# A nanobody against a BLUF domain protein, substitution by substitution

The target was a BLUF domain-containing protein from a Planctomycetota bacterium. BLUF domains are known as flavin-based sensors of blue light.

Target sequence: MIYQMTYVSKVADGVTLSDCKAIAAHSEKNNARDGVTGCLMLCDGWFLQVLEGAIGAVNRIYERIIKDPRHRYPTILGAGYQMQRNFPVWQMRLVHVRDIEAIAAVIRRYHASSAFDPISLTSESCISLLNDPMALEDSNRKGP

Starting nanobody (VHH): EVQLVESGGGLVQAGGSLRLSCVASGIDADLDFAAWYRQPPGNERDWVATIVDDSTYYADSVKGRFTVSRDNAKNTLYLQMNSLEPEDTATYYCWDYDRDIWGQGTLVTVSS

Modelled complex:
């Protein structure tokens, strides 16, 4: 059994894309040390993150995240044990959605409206969104 | 094992300045993501400033008066404190985010 936690937070004012990549890089190093895997999505001024591992390690990482001034109003969407990891090869996978309009159909699948509202996501829908082929394709797109 | 040692605290008059240092020692003792916290007498530990990679962040109460910086060659974190006020009186702690370790603290007393 693997402990999994999903949370969202606002990207703090003045945080750049370079800062977001640095967040992911720091997470990757620390997660590797602690046996934690996960995924971090940057979308429409929000961070969505999944952390997977031993319950103590995941909780300690979250305690540090709430002290990170680049995250505002971190909010846990759900936490609990899972049969297996969703991101087993990733110390921290970064998914950057550049064009929210390009994934509008995906947004409608998880929300009552077409507006992106990650506070309303469940843990399960957050995992599905992070693995959605449309979001992954946009994340791999070069240029602006 | 990495250890953090703060220094530079002391007694200073209101309106004065003080510079704190936090030296990281040990194997791979970098301070890529580090912060200053302070604990006023009888109160909880409050965030003051953070430096991570090339970016700095400050609590509203210290913006424009305090500056956090780092010397990577010396593995040292600094806090330059200007225009000090009696409410800045506290024990100041250095915190390493990546290792989740704290220094012992250094006392700053600002007299009116």

The site spanned two target helices, one carrying D19, H26 and N30 and the other R64 and K67, along with loops around V15 and P69. The nanobody met it with all three complementarity-determining regions (CDRs) and some framework. Residues are numbered sequentially along each chain, not by an antibody scheme, and all substitutions were in the nanobody. Every structure and outcome here was computed, and none rests on a binding measurement.

## The CDRs across the two helices

The first mutant combined Y97Q and D100T in CDR3. Both original residues rested against target R64, and Y97 also hydrogen-bonded to it through its own backbone. The pair came out far behind the starting design in the prediction. No reliable complex emerged, and neither substitution could be blamed alone.

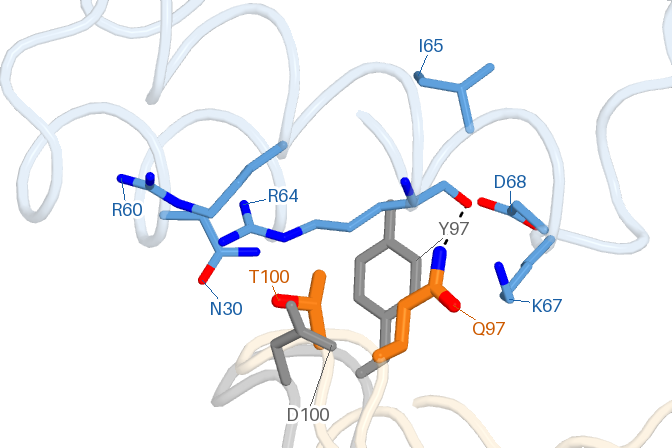
Y97Q and D100T near target R60, R64 and K67, with old side chains in gray, new ones in orange and target residues in blue. The close-ups each come from a single predicted structure, whose polar contacts are dashed; the discussion ignores those that don't recur across predictions.

Next came D53K in CDR2 with D98S in CDR3. Both aspartates had hydrogen-bonded to target H26, and D98 also to target N30 and, through its backbone, R33. The calculation strongly disfavored this mutant and could not settle on a placement. Replacing both hydrogen-bond partners of H26 at once was a plausible cause.

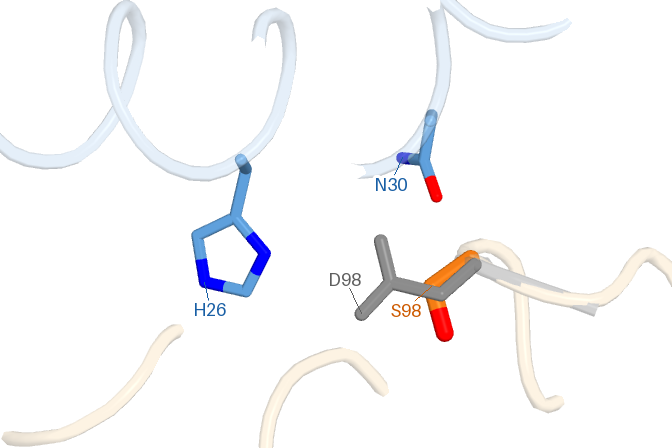
D98S beside target H26 and N30, with the mutant overlaid on the earlier design's pose.

## CDR2 and the target's loops

D54G and Y57W were made together in CDR2. D54 had no lasting contact with the target, while Y57 lay against target P69 and R70. This mutant came out ahead in the prediction and became the running best. W57 kept both contacts and reached target V15, and nanobody D53 gained a contact with target A22 and a salt bridge to R70. G54 still made no regular contact. The larger indole ring probably helped by spanning the two loops, although the flexibility of glycine may also have let CDR2 settle differently.

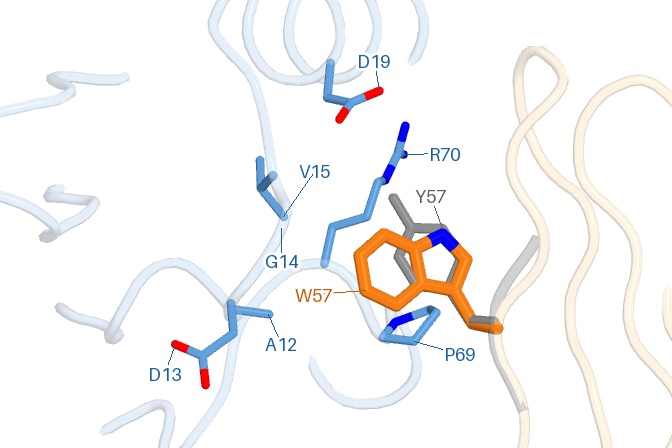
Y57W among target G14, V15, P69 and R70.

V52Y replaced a small CDR2 side chain that touched target R70. The prediction put it far behind the running best. With no dependable complex to inspect, the reason was uncertain, but a tyrosine ring may have been too large for the space valine filled.

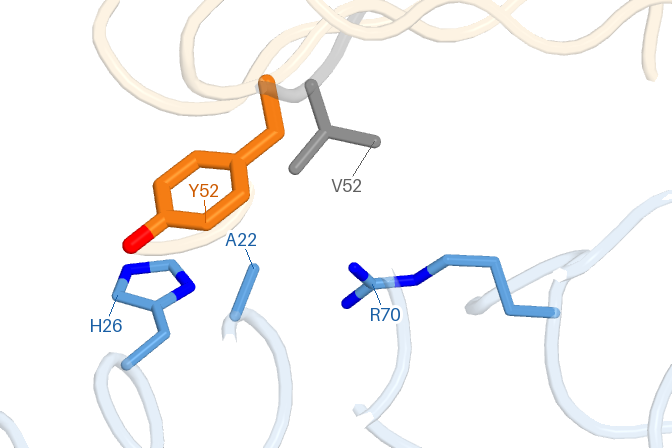
V52Y with target A22, H26 and R70.

## Around target H26 and R64

The following mutant paired F33N in CDR1 with D53T. F33 had leaned on target H26 and D68, while D53 touched target A22, hydrogen-bonded to H26 and formed the salt bridge with R70. The pair was heavily disfavored by the calculation, which found no convincing way to dock it. An aromatic surface and a negative charge had been removed together, and either loss could have mattered.

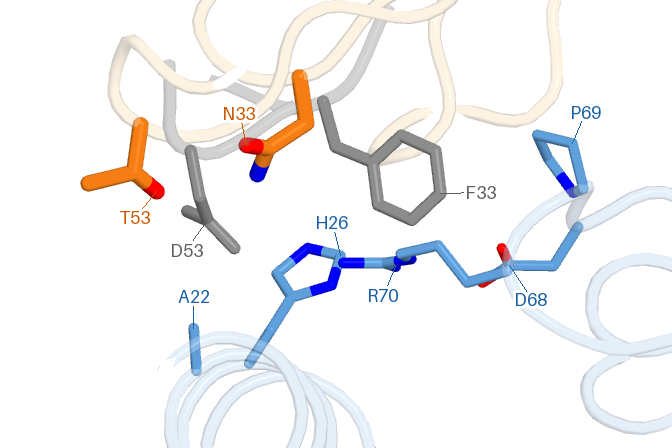
F33N and D53T near target A22, H26, D68 and R70.

Y97E put an acid in place of the CDR3 tyrosine lying against target R64. It came out far behind in the prediction. E97 still touched R64 and hydrogen-bonded to it through its own backbone, and nanobody S55 gained a hydrogen bond to target D19, so the contacts did not explain the drop. No salt bridge to R64 appeared, and the carboxylate may have been partly shielded from water without compensation.

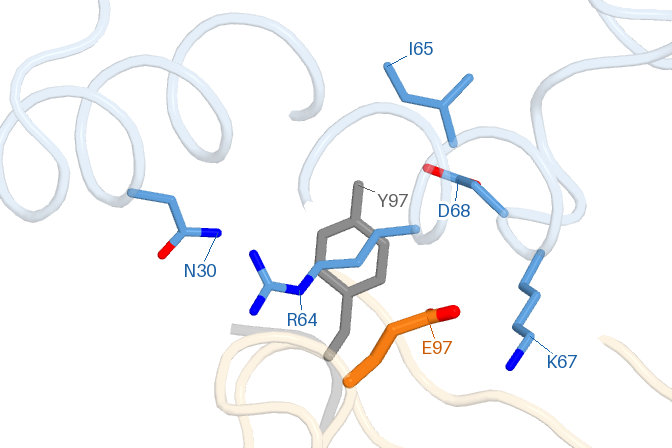
Y97E alongside target R64, K67 and D68.

D32W and F33M changed neighboring CDR1 positions. D32 had only grazed target H26 and K29, whereas F33 sat against H26 and D68. The calculation disfavored this mutant by a wide margin. W32 reached target A22 and H26, but M33 kept only D68, and nanobody D53 lost its contact with target A22 and its salt bridge to R70. A flexible methionine may have been a poor stand-in for a flat ring against the histidine.

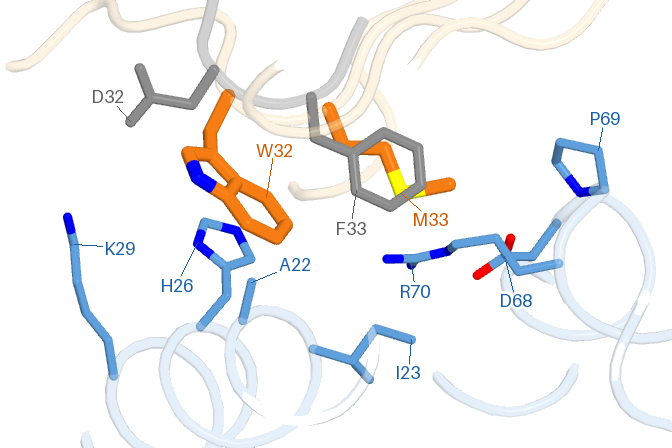
D32W and F33M with target A22, H26, K29 and D68.

F33S, made alone, exchanged the ring that touched target H26 and D68 for a small hydroxyl-bearing side chain. In the prediction it fell far behind, and its placement was unreliable. This isolated position 33 as important, probably because serine was too small and polar to cover the same surface.

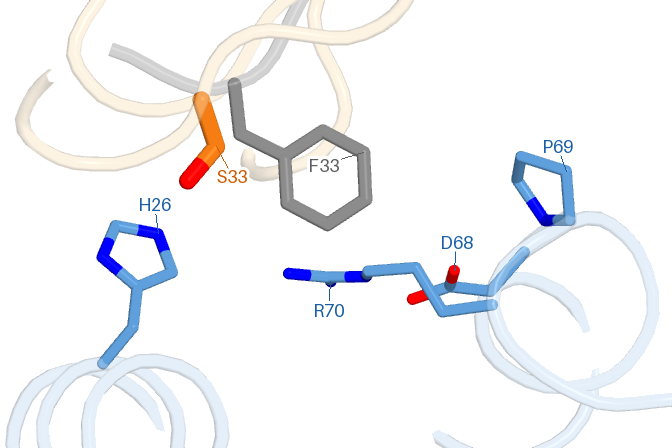
F33S facing target H26, D68, P69 and R70.

F33Q was then combined with D100Y, changing both the ring against target H26 and D68 and the aspartate against target R64. This mutant was strongly disfavored by the calculation and yielded no trustworthy complex. Given F33S, losing the ring could have been enough, so little could be concluded about tyrosine at position 100.

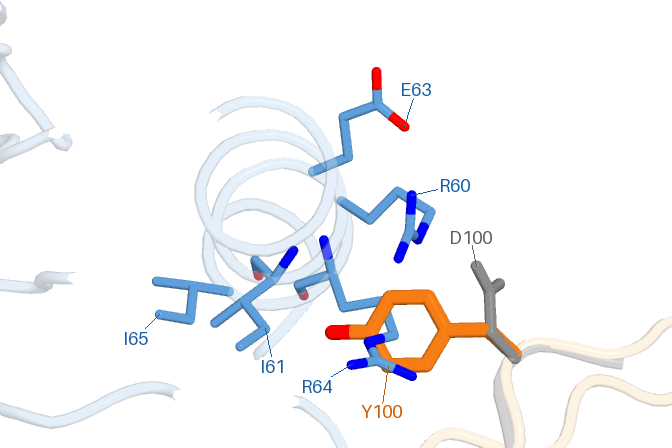
D100Y near target R60, E63 and R64, with the mutant overlaid on the earlier design's pose.

## The flanks at target D19 and R60

S55R in CDR2 came with D100L in CDR3. In the running best, S55 only brushed target D19, and D100 rested on target R64. The calculation favored the pair, and both were carried forward in the new running best. R55 formed a salt bridge with target D19 and a hydrogen bond to the backbone of G14, while L100 lay across target R60, E63 and R64. Elsewhere, nanobody F33 reached target R64, W57 reached G14, and Y97 hydrogen-bonded to the backbone of K67, although nanobody W95 lost contact with R64. Arginine offered reach and a complementary charge, and leucine likely suited the hydrocarbon stems of three long charged side chains. The two contributions could not be separated.

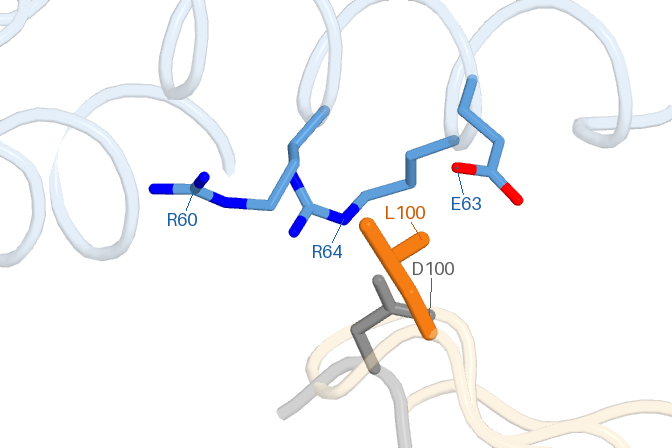
D100L beside target R60, E63 and R64.

## CDR3 and CDR1 along the helices

D98H altered the CDR3 aspartate that hydrogen-bonded to target H26 and N30 and, through its backbone, R64. The mutant came out far behind in the prediction, with no well-defined binding arrangement. A bulkier, mostly neutral imidazole probably could not reproduce the hydrogen bonds of a compact carboxylate.

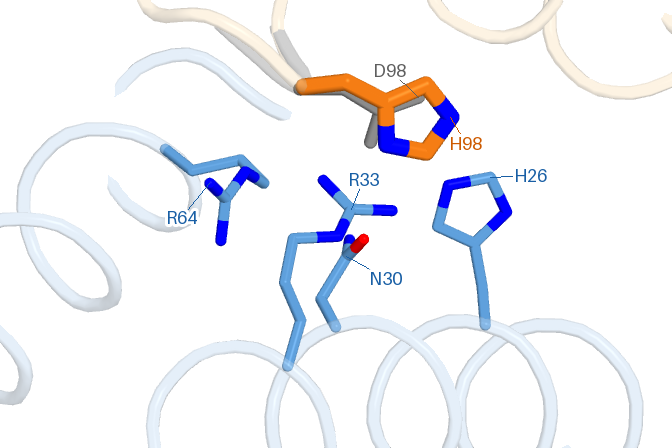
D98H near target H26, N30, R33 and R64, with the mutant overlaid on the earlier design's pose.

Y97E was next paired with L100V. Y97 had touched and hydrogen-bonded with target R64 and K67, and L100 had covered target R60, E63 and R64. The calculation strongly disfavored the combination and left its placement uncertain. Glutamate had already fared badly alone, and the shorter valine may have added to the cost.

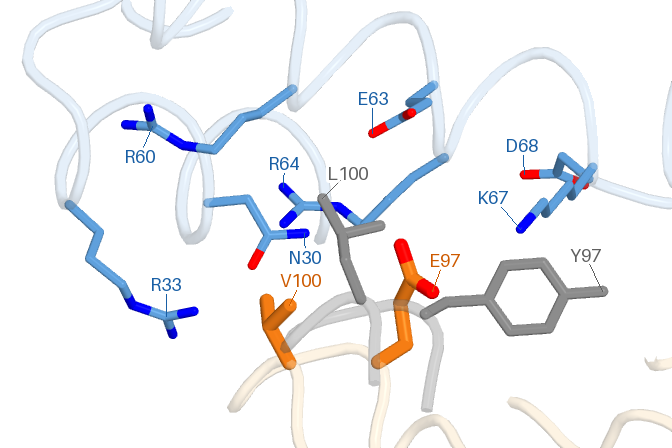
Y97E and L100V with target R60, E63, R64 and K67.

D32W was then made alone, at a position that just skimmed target K29. It came out about level with the running best in the prediction and was not kept. W32 settled against target H26, but nanobody D53 again lost target A22 and the salt bridge to R70, so gain and loss may have cancelled. This suggested that F33M had been the costly half of the earlier pair, though the background had since changed.

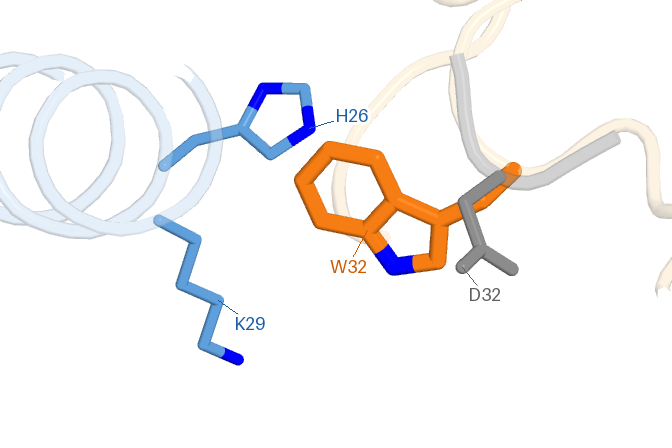
D32W next to target H26 and K29.

Y97N put a small neutral amide in place of the ring lying on target R64 and K67. This substitution came out ahead in the prediction and joined the running best. N97 gave up K67 but still touched R64, kept its own backbone hydrogen bond to it and added one to the backbone of R64. Nanobody D53 and D98 both gained packing against target H26, while nanobody F33 traded target R64 for P69. Asparagine may have had the length and the hydrogen-bond donor to suit the target backbone. Glutamate is longer and lacks that donor, and glutamine, also longer, had been tried only alongside another substitution.

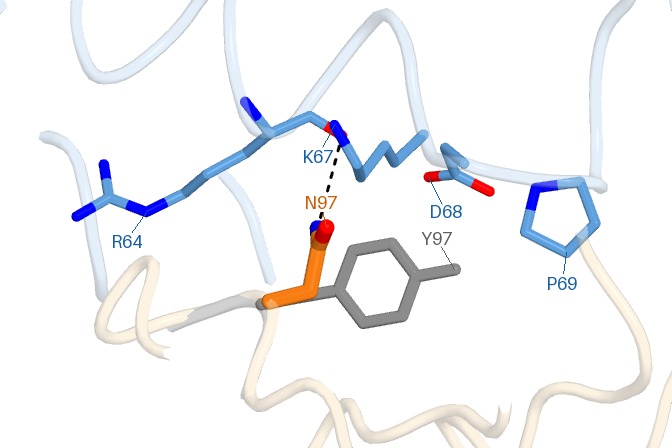
Y97N among target R64, K67, D68 and P69.

## The side chains surrounding target H26

D53S and D98T replaced both aspartates hydrogen-bonded to target H26. D53 also touched target A22 and paired with R70, while D98 also bonded to target N30 and, through its backbone, R64. The prediction placed this mutant far behind and gave no credible complex. Neutral hydroxyls apparently could not substitute for the two carboxylates, although the loss could not be divided between them.

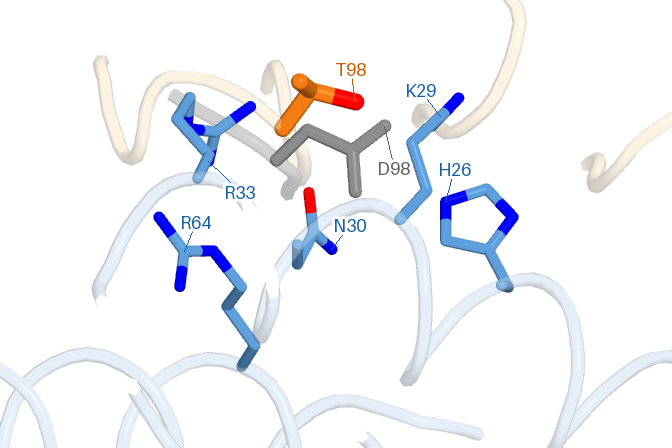
D98T near target H26, N30 and R64, with the mutant overlaid on the earlier design's pose.

F33L put an aliphatic side chain where the ring touched target H26, D68 and P69. It was disfavored by the calculation. L33 retained only D68, and nanobody D53 lost both its packing and its hydrogen bond with target H26, though nanobody R55 picked up a hydrogen bond to the backbone of target G14. The penalty was milder than for serine, which suggested that hydrophobic bulk did part of the job and ring shape the rest.

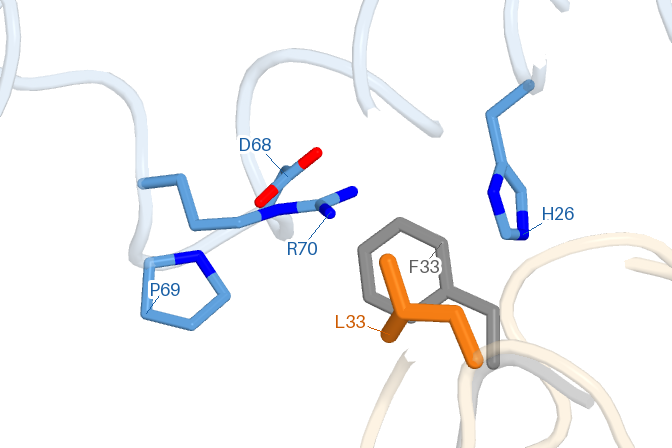
F33L facing target H26, D68, P69 and R70.

F33L was also combined with D53Y, replacing both the ring on target H26, D68 and P69 and the aspartate that engaged target A22, H26 and R70. This pair came out far behind in the prediction and could not be placed reliably. It fared worse than F33L alone, probably because tyrosine removed the salt bridge and crowded the space beside H26.

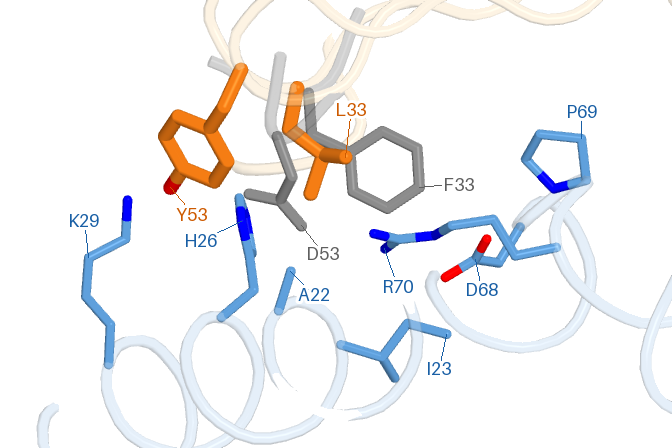
F33L and D53Y near target A22, H26, D68 and R70, with the mutant overlaid on the earlier design's pose.

## The whole interface

The best design overall carried D54G, S55R, Y57W, Y97N and D100L. It came out far ahead of the start in the prediction, with a confidently modelled interface.

Final nanobody: EVQLVESGGGLVQAGGSLRLSCVASGIDADLDFAAWYRQPPGNERDWVATIVDGRTWYADSVKGRFTVSRDNAKNTLYLQMNSLEPEDTATYYCWDNDRLIWGQGTLVTVSS

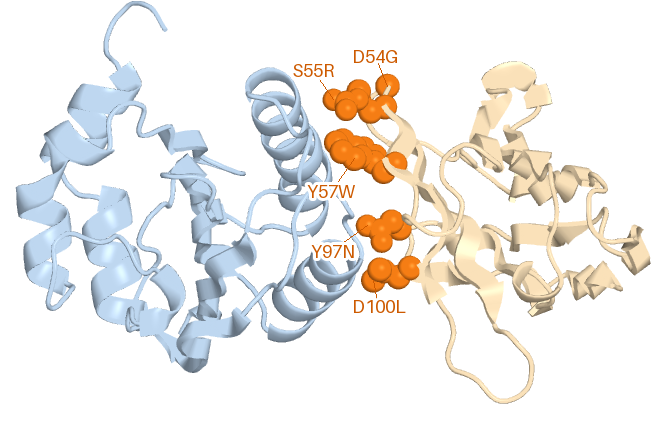
The whole final complex, with the target in pale blue, the nanobody in pale orange and the side chains that differ from the start as orange spheres.

The predictions favored a binder that surrounded target H26 with phenylalanine at position 33 and aspartates at 53 and 98, the two acids also engaging target R70 and N30, respectively. Beside these, a compact V52 met target R70, nanobody W47 and T50 rested on target P69, and nanobody Y37, W95 and W102 lay against target K67.

Around that center, the calculation favored a short neutral amide at 97 for the backbone of target R64. It also favored designs with tryptophan at 57 across the target's two loops, arginine at 55 opposite target D19, and leucine at 100 along target R60, E63 and R64, although each of those arrived as half of a pair. Position 32 tolerated tryptophan without predicted benefit. The predictions argued against replacing the ring at 33, especially with a polar side chain, and against giving up the aspartates at 53 and 98, putting a large ring at 52 or placing glutamate at 97.